Interviewer: The site is on a SnoaL-like domain-containing protein from Cutaneotrichosporon, and it mixes greasy side chains with charged ones and exposed backbone. How does a nanobody cover the first without stranding the others?

The target sequence is: MSVPAHIQSFVDDFYAKSDARDKAAWVDCFTPDANLDLAGKVGKGSEGIGKVCDGVWEGLARRQHHVHGIYINPAVENDVVVLGSIDMDRKDGIEIRGVEWGGRMQLKDGKLADYKVWVLPPPAKSG

The starting nanobody is: QVQLVESGGGLVQPGRSLRLSCAASGYDDYIDLYAWYRQAPGKQRELVASILLRVIPYYADSVKGRFTISRDNGKNTVYLQMNSLKPEDTAVYYCNVGYNKYWGQGTQVTVSS

Predicted starting complex, target first:
Amino acid sequence: MSVPAHIQSFVDDFYAKSDARDKAAWVDCFTPDANLDLAGKVGKGSEGIGKVCDGVWEGLARRQHHVHGIYINPAVENDVVVLGSIDMDRKDGIEIRGVEWGGRMQLKDGKLADYKVWVLPPPAKSG
Amino acid sequence: QVQLVESGGGLVQPGRSLRLSCAASGYDDYIDLYAWYRQAPGKQRELVASILLRVIPYYADSVKGRFTISRDNGKNTVYLQMNSLKPEDTAVYYCNVGYNKYWGQGTQVTVSS
Repeated sequence: MSVPAHIQSFVDDFYAKSDARDKAAWVDCFTPDANLDLAGKVGKGSEGIGKVCDGVWEGLARRQHHVHGIYINPAVENDVVVLGSIDMDRKDGIEIRGVEWGGRMQLKDGKLADYKVWVLPPPAKSG
Repeated sequence: QVQLVESGGGLVQPGRSLRLSCAASGYDDYIDLYAWYRQAPGKQRELVASILLRVIPYYADSVKGRFTISRDNGKNTVYLQMNSLKPEDTAVYYCNVGYNKYWGQGTQVTVSS
């Protein structure tokens, strides 16, 4: 019923490294040949994933993920969906709050073999 | 070599619309922050709108509800739809990619009766 401890620990650690903007540690969470798709930005392997990270983290002073739920597929071991939001402070002073995201993780030997993230647009303002 | 080409500026009457385009070429497509800045005579260049990860917009308070930033799927083109234009929107508008990394040459927008 509860999320397995190793999944919970991995998810906590993964987003902590992202929030710390520790590129080397965050990239090390992936297998050497992993695939990343971050809202349409695709990277493969440590080098490709690092380039995506550079592009997305450019100009950010702070980021904070908030995990709202972790969901496992009981039929497929290590197939995980994470739902959450993110706050970001840009270096130019712009503050972004409550951006919703969803991520699908495929874990292999305690690392991410595949990670795909959807980032939802903010709700459109009424007319 | 990185090139940014703005288009769509012009002279319009208050209350009308313009659509600016910025076509980007020759840059690393992993960078995903596009912005429009403007500079009126005698003023500092100011951020008007930006879009991060194709979906996260920002708008300066002076343009919220009137301007819309968007990105073309599959092209390195960003747009600024400017509705309900006011004389105070008169400025040179600049396309920017990568948090002030690459700049276009600017396109003049003049709102005058």

Designer: That takes a match of both shape and polarity. All structures and binding effects here are computed from modelled interfaces, not measured. Numbering runs sequentially along each chain, with no antibody scheme. Substitutions are always in the binder, and each round builds on the best design so far, the template.

Interviewer: The first round has Y to G at position 30 in CDR1 and I to L at position 56 in CDR2. What happens?

Designer: Predicted binding is reduced. Y30 lies against target K51 and V52, and I56 against target I96 and V99. The variant has no reliable pose, but glycine removes a side chain and leucine moves a branch, so either could loosen the packing.

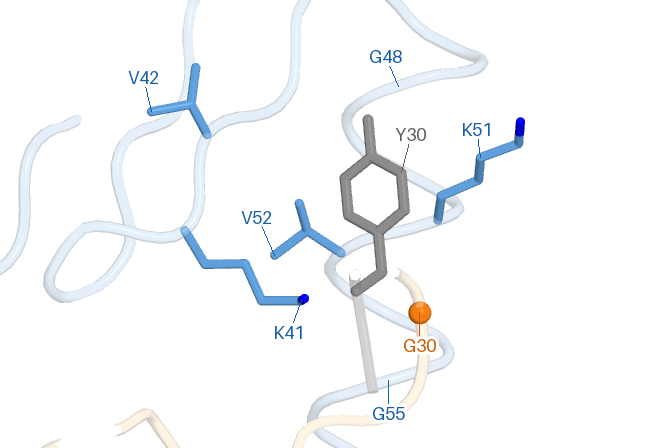
Y to G at position 30 near target K51 and V52, with the old side chain gray, the new orange and the target blue. The close-ups each come from a single predicted structure, whose polar contacts are dashed; the text counts only contacts that most of the models share.

Interviewer: What about L to Y at position 33 and S to I at position 50?

Designer: That is predicted to bind far more weakly, with no dependable placement. L33 grazes target R90, and S50 hydrogen-bonds to it. Isoleucine cannot make that bond, and tyrosine may crowd the same spot.

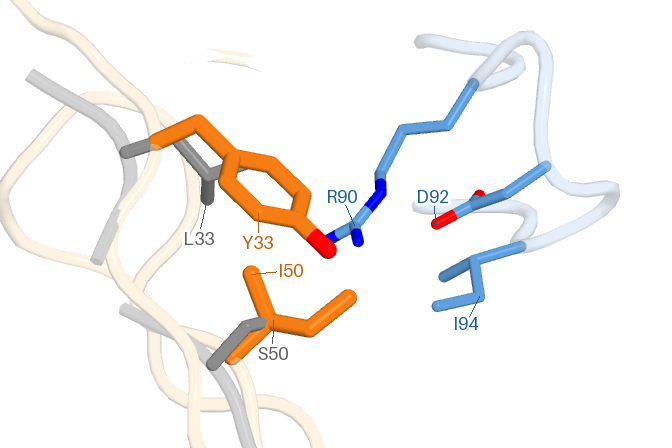
Y33 and I50 overlaid on the template pose, near target R90, D92 and I94.

Interviewer: Next come Y to H at position 30, L to V at 52, L to I at 53 and I to R at 56.

Designer: The result is far inferior by the score. In the template, L52 rests on target M88 and L53 on target V56. No convincing complex emerges, though arginine's charge in the greasy surroundings of I56 is one plausible cost.

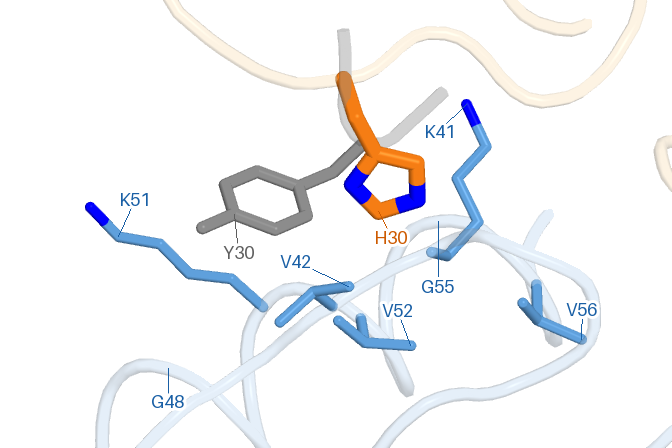
H30 overlaid on the template pose, near target K51 and V52.

Interviewer: And I to H at position 31, L to I at 52, L to Y at 53 and Y to M at 99, in CDR3?

Designer: Predicted binding is greatly reduced. I31 normally brushes target K41, G55 and E58, while Y99 covers target G59. Without a trustworthy model of the variant, the contacts cannot explain the drop.

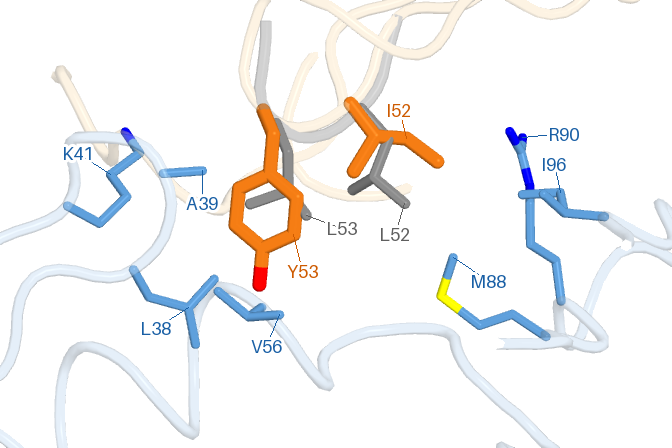
Y53 and I52 overlaid on the template pose, near target V56 and M88.

Interviewer: Take D to M at position 32, L to S at 52, L to P at 53 and G to A at 98.

Designer: It is expected to bind much more weakly, and finds no settled pose. Methionine cannot keep D32's salt bridge to target K41, serine offers target M88 little hydrophobic surface, and proline constrains the loop. Any could matter. G98 only skims target E58.

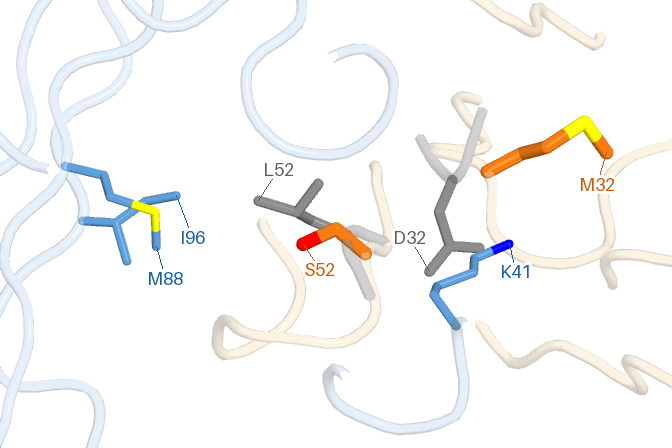
M32 and S52 overlaid on the template pose, near target K41 and M88.

Interviewer: How about Y to F at position 30, I to V at 31, Y to M at 34 and Y to L at 99?

Designer: Predicted binding is essentially unchanged, so the template stays. F30 keeps target K51 and V52, suggesting the hydroxyl is dispensable. V31 makes the same light contacts, and position 34 has no steady partner either way. L99 reaches target D92 as well as G59, and L33 settles against target R90, without net benefit.

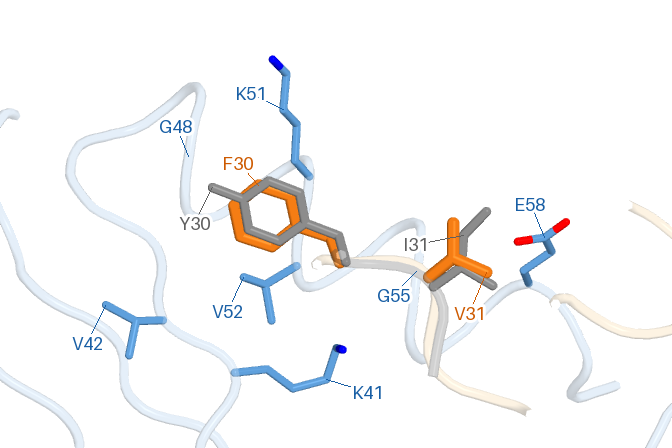
F30 and V31 near target K41, K51, V52 and E58.

Interviewer: Now L to V at position 53 and Y to L at 58.

Designer: By the score, that is far inferior, and the placement is uncertain. Valine may fall short of target V56, while leucine lacks the broad ring that Y58 lays on target I94.

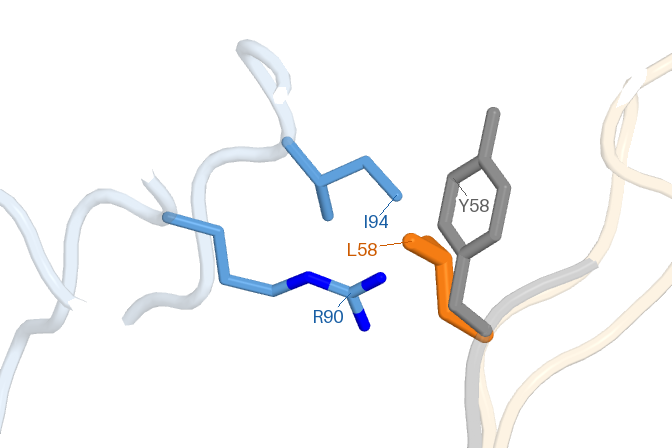
L58 overlaid on the template pose, near target R90 and I94.

Interviewer: What of V to T at position 55 and Y to N at 99?

Designer: Predicted binding falls sharply, with no credible pose. V55 nestles against target V119 and P121, where threonine would bring a similar shape but a hydroxyl that may go unsatisfied. N99 also gives up the ring over target G59.

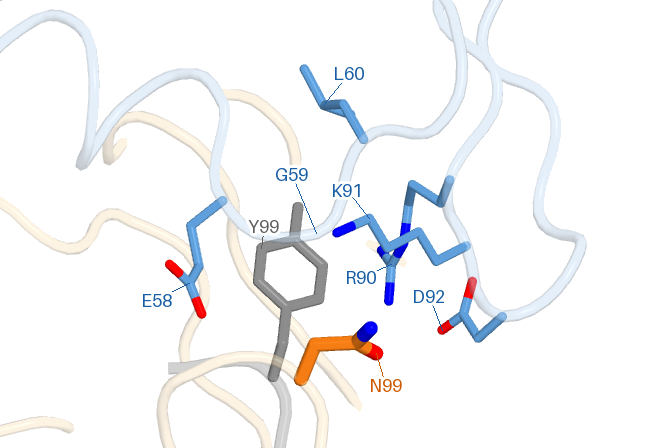
N99 near target G59, K91 and D92.

Interviewer: Then D to N at position 32, L to S at 33, L to Y at 53 and Y to T at 99?

Designer: This is about level by the score, and the template remains. N32 loses the salt bridge but still touches target K41 and hydrogen-bonds to the backbone of target G55. S33 leaves target R90. Y53 bonds to the backbone of target V56 and packs against V56 and M88, while T99 meets target E58 and G59. I31 adds a backbone hydrogen bond to target K41. Gains may offset losses, and Y53 is evidently tolerable in this company.

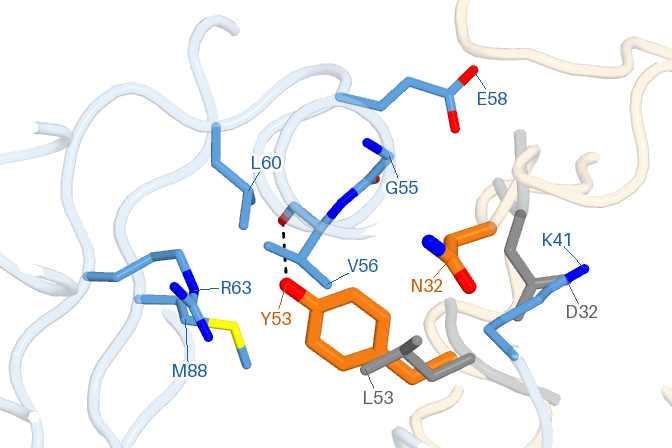
Y53 and N32 near target K41, G55, V56 and M88.

Interviewer: What follows from L to M at position 52 and N to G at 100?

Designer: Predicted binding is improved, and this becomes the template. M52 keeps target M88, where its flexible, unbranched chain may fit more easily. Position 100 has no steady contact before or after. Elsewhere, I31 gains a backbone hydrogen bond to target K41, L33 packs against target R90, and R54 no longer sits near the like charge of target K41. Neither substitution can take sole credit.

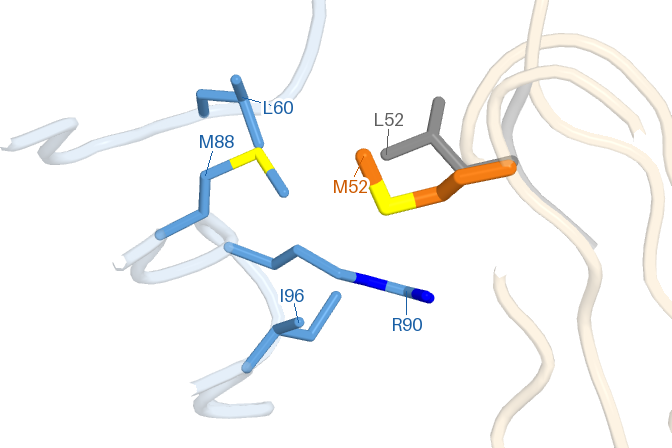
M52 near target L60, M88, R90 and I96.

Interviewer: Consider D to L at position 29, Y to I at 30, P to T at 57 and Y to I at 99.

Designer: It is predicted to bind more tightly, so all four enter the template. I30 trades target K51 and V52 for D54 and G55. I99 keeps target G59 and exchanges E58 for D92. L29 loses a faint contact with target K41, and T57 only grazes target P122, which proline packed against. I31 gives up its backbone bond and leans on target E58, while D32 gains a salt bridge to target K41 and a backbone-to-backbone bond with target G55. I infer that CDR1 sits better on this helix.

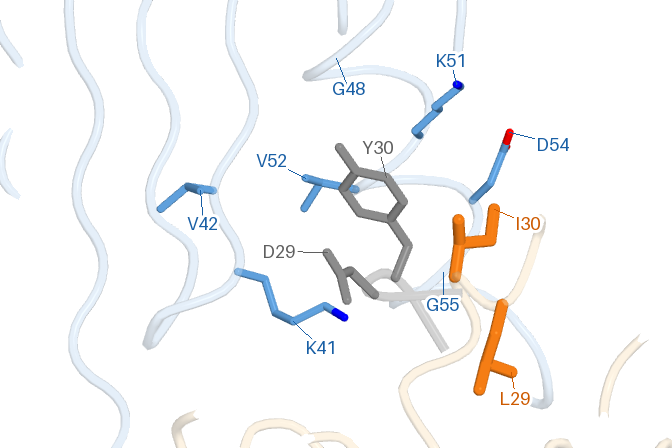
I30 and L29 near target K41, K51, D54 and G55.

Interviewer: Next are D to N at position 32, L to M at 33, I to P at 56 and I to L at 99.

Designer: Predicted binding is much reduced, and no firm pose appears. I56 now nests among target M88, I96, V99 and V119, which proline probably cannot fill. N32 forfeits the salt bridge, but both it and L99 were tolerated earlier.

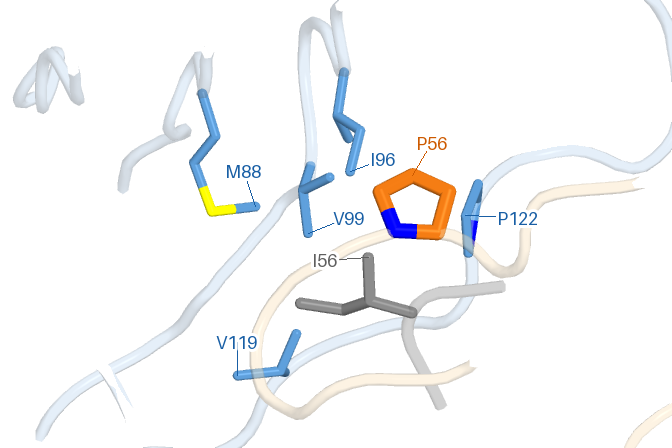
P56 overlaid on the template pose, near target M88, I96, V99 and V119.

Interviewer: And I to Q at position 31 with S to G at 50?

Designer: The pair is far inferior by the score, with no clear placement. Glutamine makes I31's contact with target E58 more polar, and glycine removes the hydroxyl that bonds to target R90. Either may be responsible.

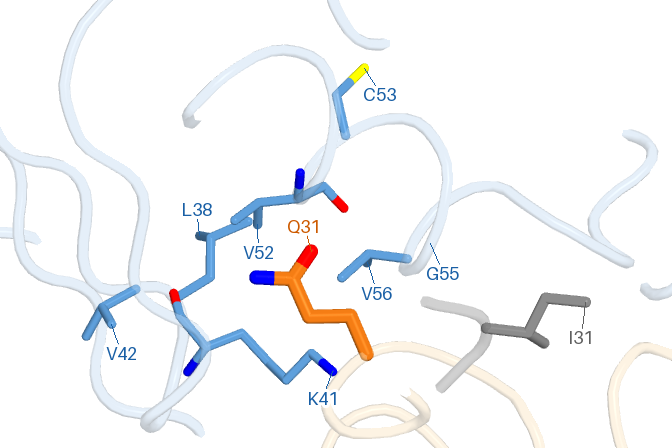
Q31 overlaid on the template pose, near target K41, G55 and V56.

Interviewer: What about L to R at position 33 and M to Y at 52?

Designer: Much weaker binding is predicted. The pose is unreliable, but arginine would put a positive charge beside target R90, and a rigid ring may not fit where M52 meets target V56 and M88.

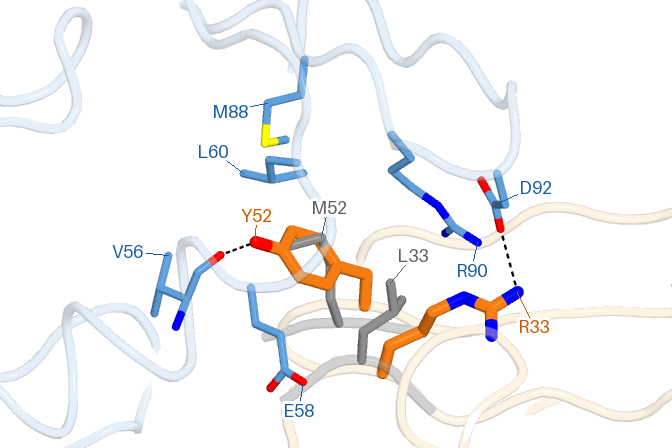
Y52 and R33 near target V56, M88 and R90.

Interviewer: Take D to L at position 32, T to D at 57, Y to R at 58 and I to V at 99.

Designer: Predicted binding drops steeply, again without a secure pose. L32 cannot pair with the charge on target K41, and R58 replaces the ring on target I94. D57 adds charge near target P122, and V99 shortens the binder's reach toward target D92. Their shares are unknown.

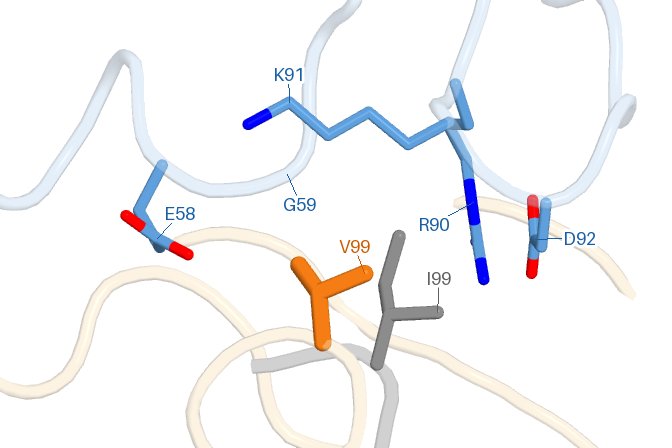
V99 overlaid on the template pose, near target G59 and D92.

Interviewer: How do Y to K at position 58 and I to L at 99 fare?

Designer: They are predicted to bind far more weakly. K58 still touches target I94, and L99 keeps target G59 and D92. M52 gains target L60, but I30 loses target D54 and I56 loses target M88. Since L99 was tolerated before, I suspect lysine, a poor stand-in for an aromatic face, though the template differed then.

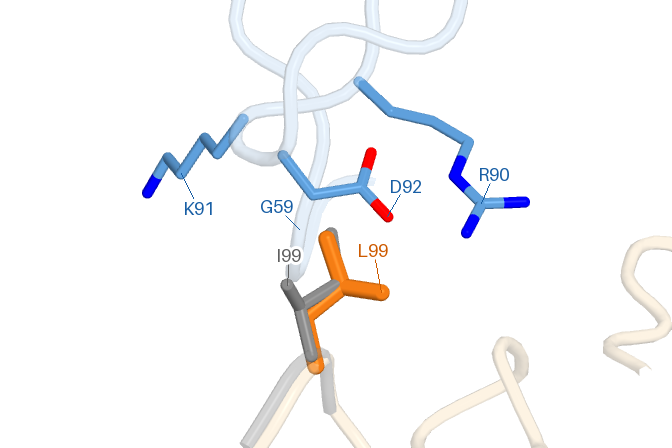
L99 near target G59, R90 and D92.

Interviewer: And M to Q at position 52, Y to F at 58, G to L at 98 and I to F at 99?

Designer: That variant is greatly inferior by the score and has no dependable pose. Glutamine brings an amide to nonpolar target V56 and M88, and L98 and F99 add bulk near target E58 and G59. This round cannot show whether Y58's hydroxyl matters.

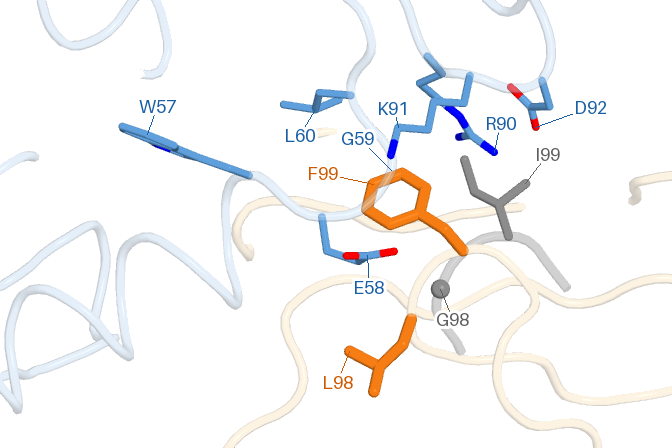
F99 and L98 overlaid on the template pose, near target E58, G59 and D92.

Interviewer: Which design is best overall?

Designer: The template from round eleven, carrying L29, I30, M52, T57, I99 and G100. It is far superior to the start by the score, though its predicted interface is only moderately confident.

Its sequence is: QVQLVESGGGLVQPGRSLRLSCAASGYDLIIDLYAWYRQAPGKQRELVASIMLRVITYYADSVKGRFTISRDNGKNTVYLQMNSLKPEDTAVYYCNVGIGKYWGQGTQVTVSS

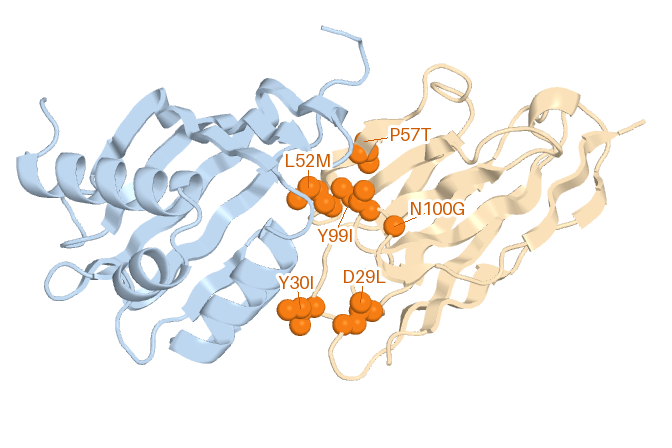
The final complex, with the target pale blue, the binder pale orange and side chains that differ from the start as orange spheres.

Interviewer: So what does this target want from a binder?

Designer: The predictions favor a hydrophobic CDR2: flexible M52 and neighboring L53 on target V56, V55 on target V119 and P121, I56 among target M88, I96, V99 and V119, and the Y58 ring on target I94. Around it, they favor S50's hydroxyl and L33 at target R90, and D32 against target K41 and G55, although asparagine can serve in some combinations. Isoleucines at 30, 31 and 99 cover the target's helix and adjoining loops, with position 99 accepting several side chains.

They disfavor designs with charge or proline in the CDR2 packing positions, polar side chains at 52 or 55, a positive charge facing target R90, or no hydroxyl at 50. Because every substitution came with others, these preferences remain inferences.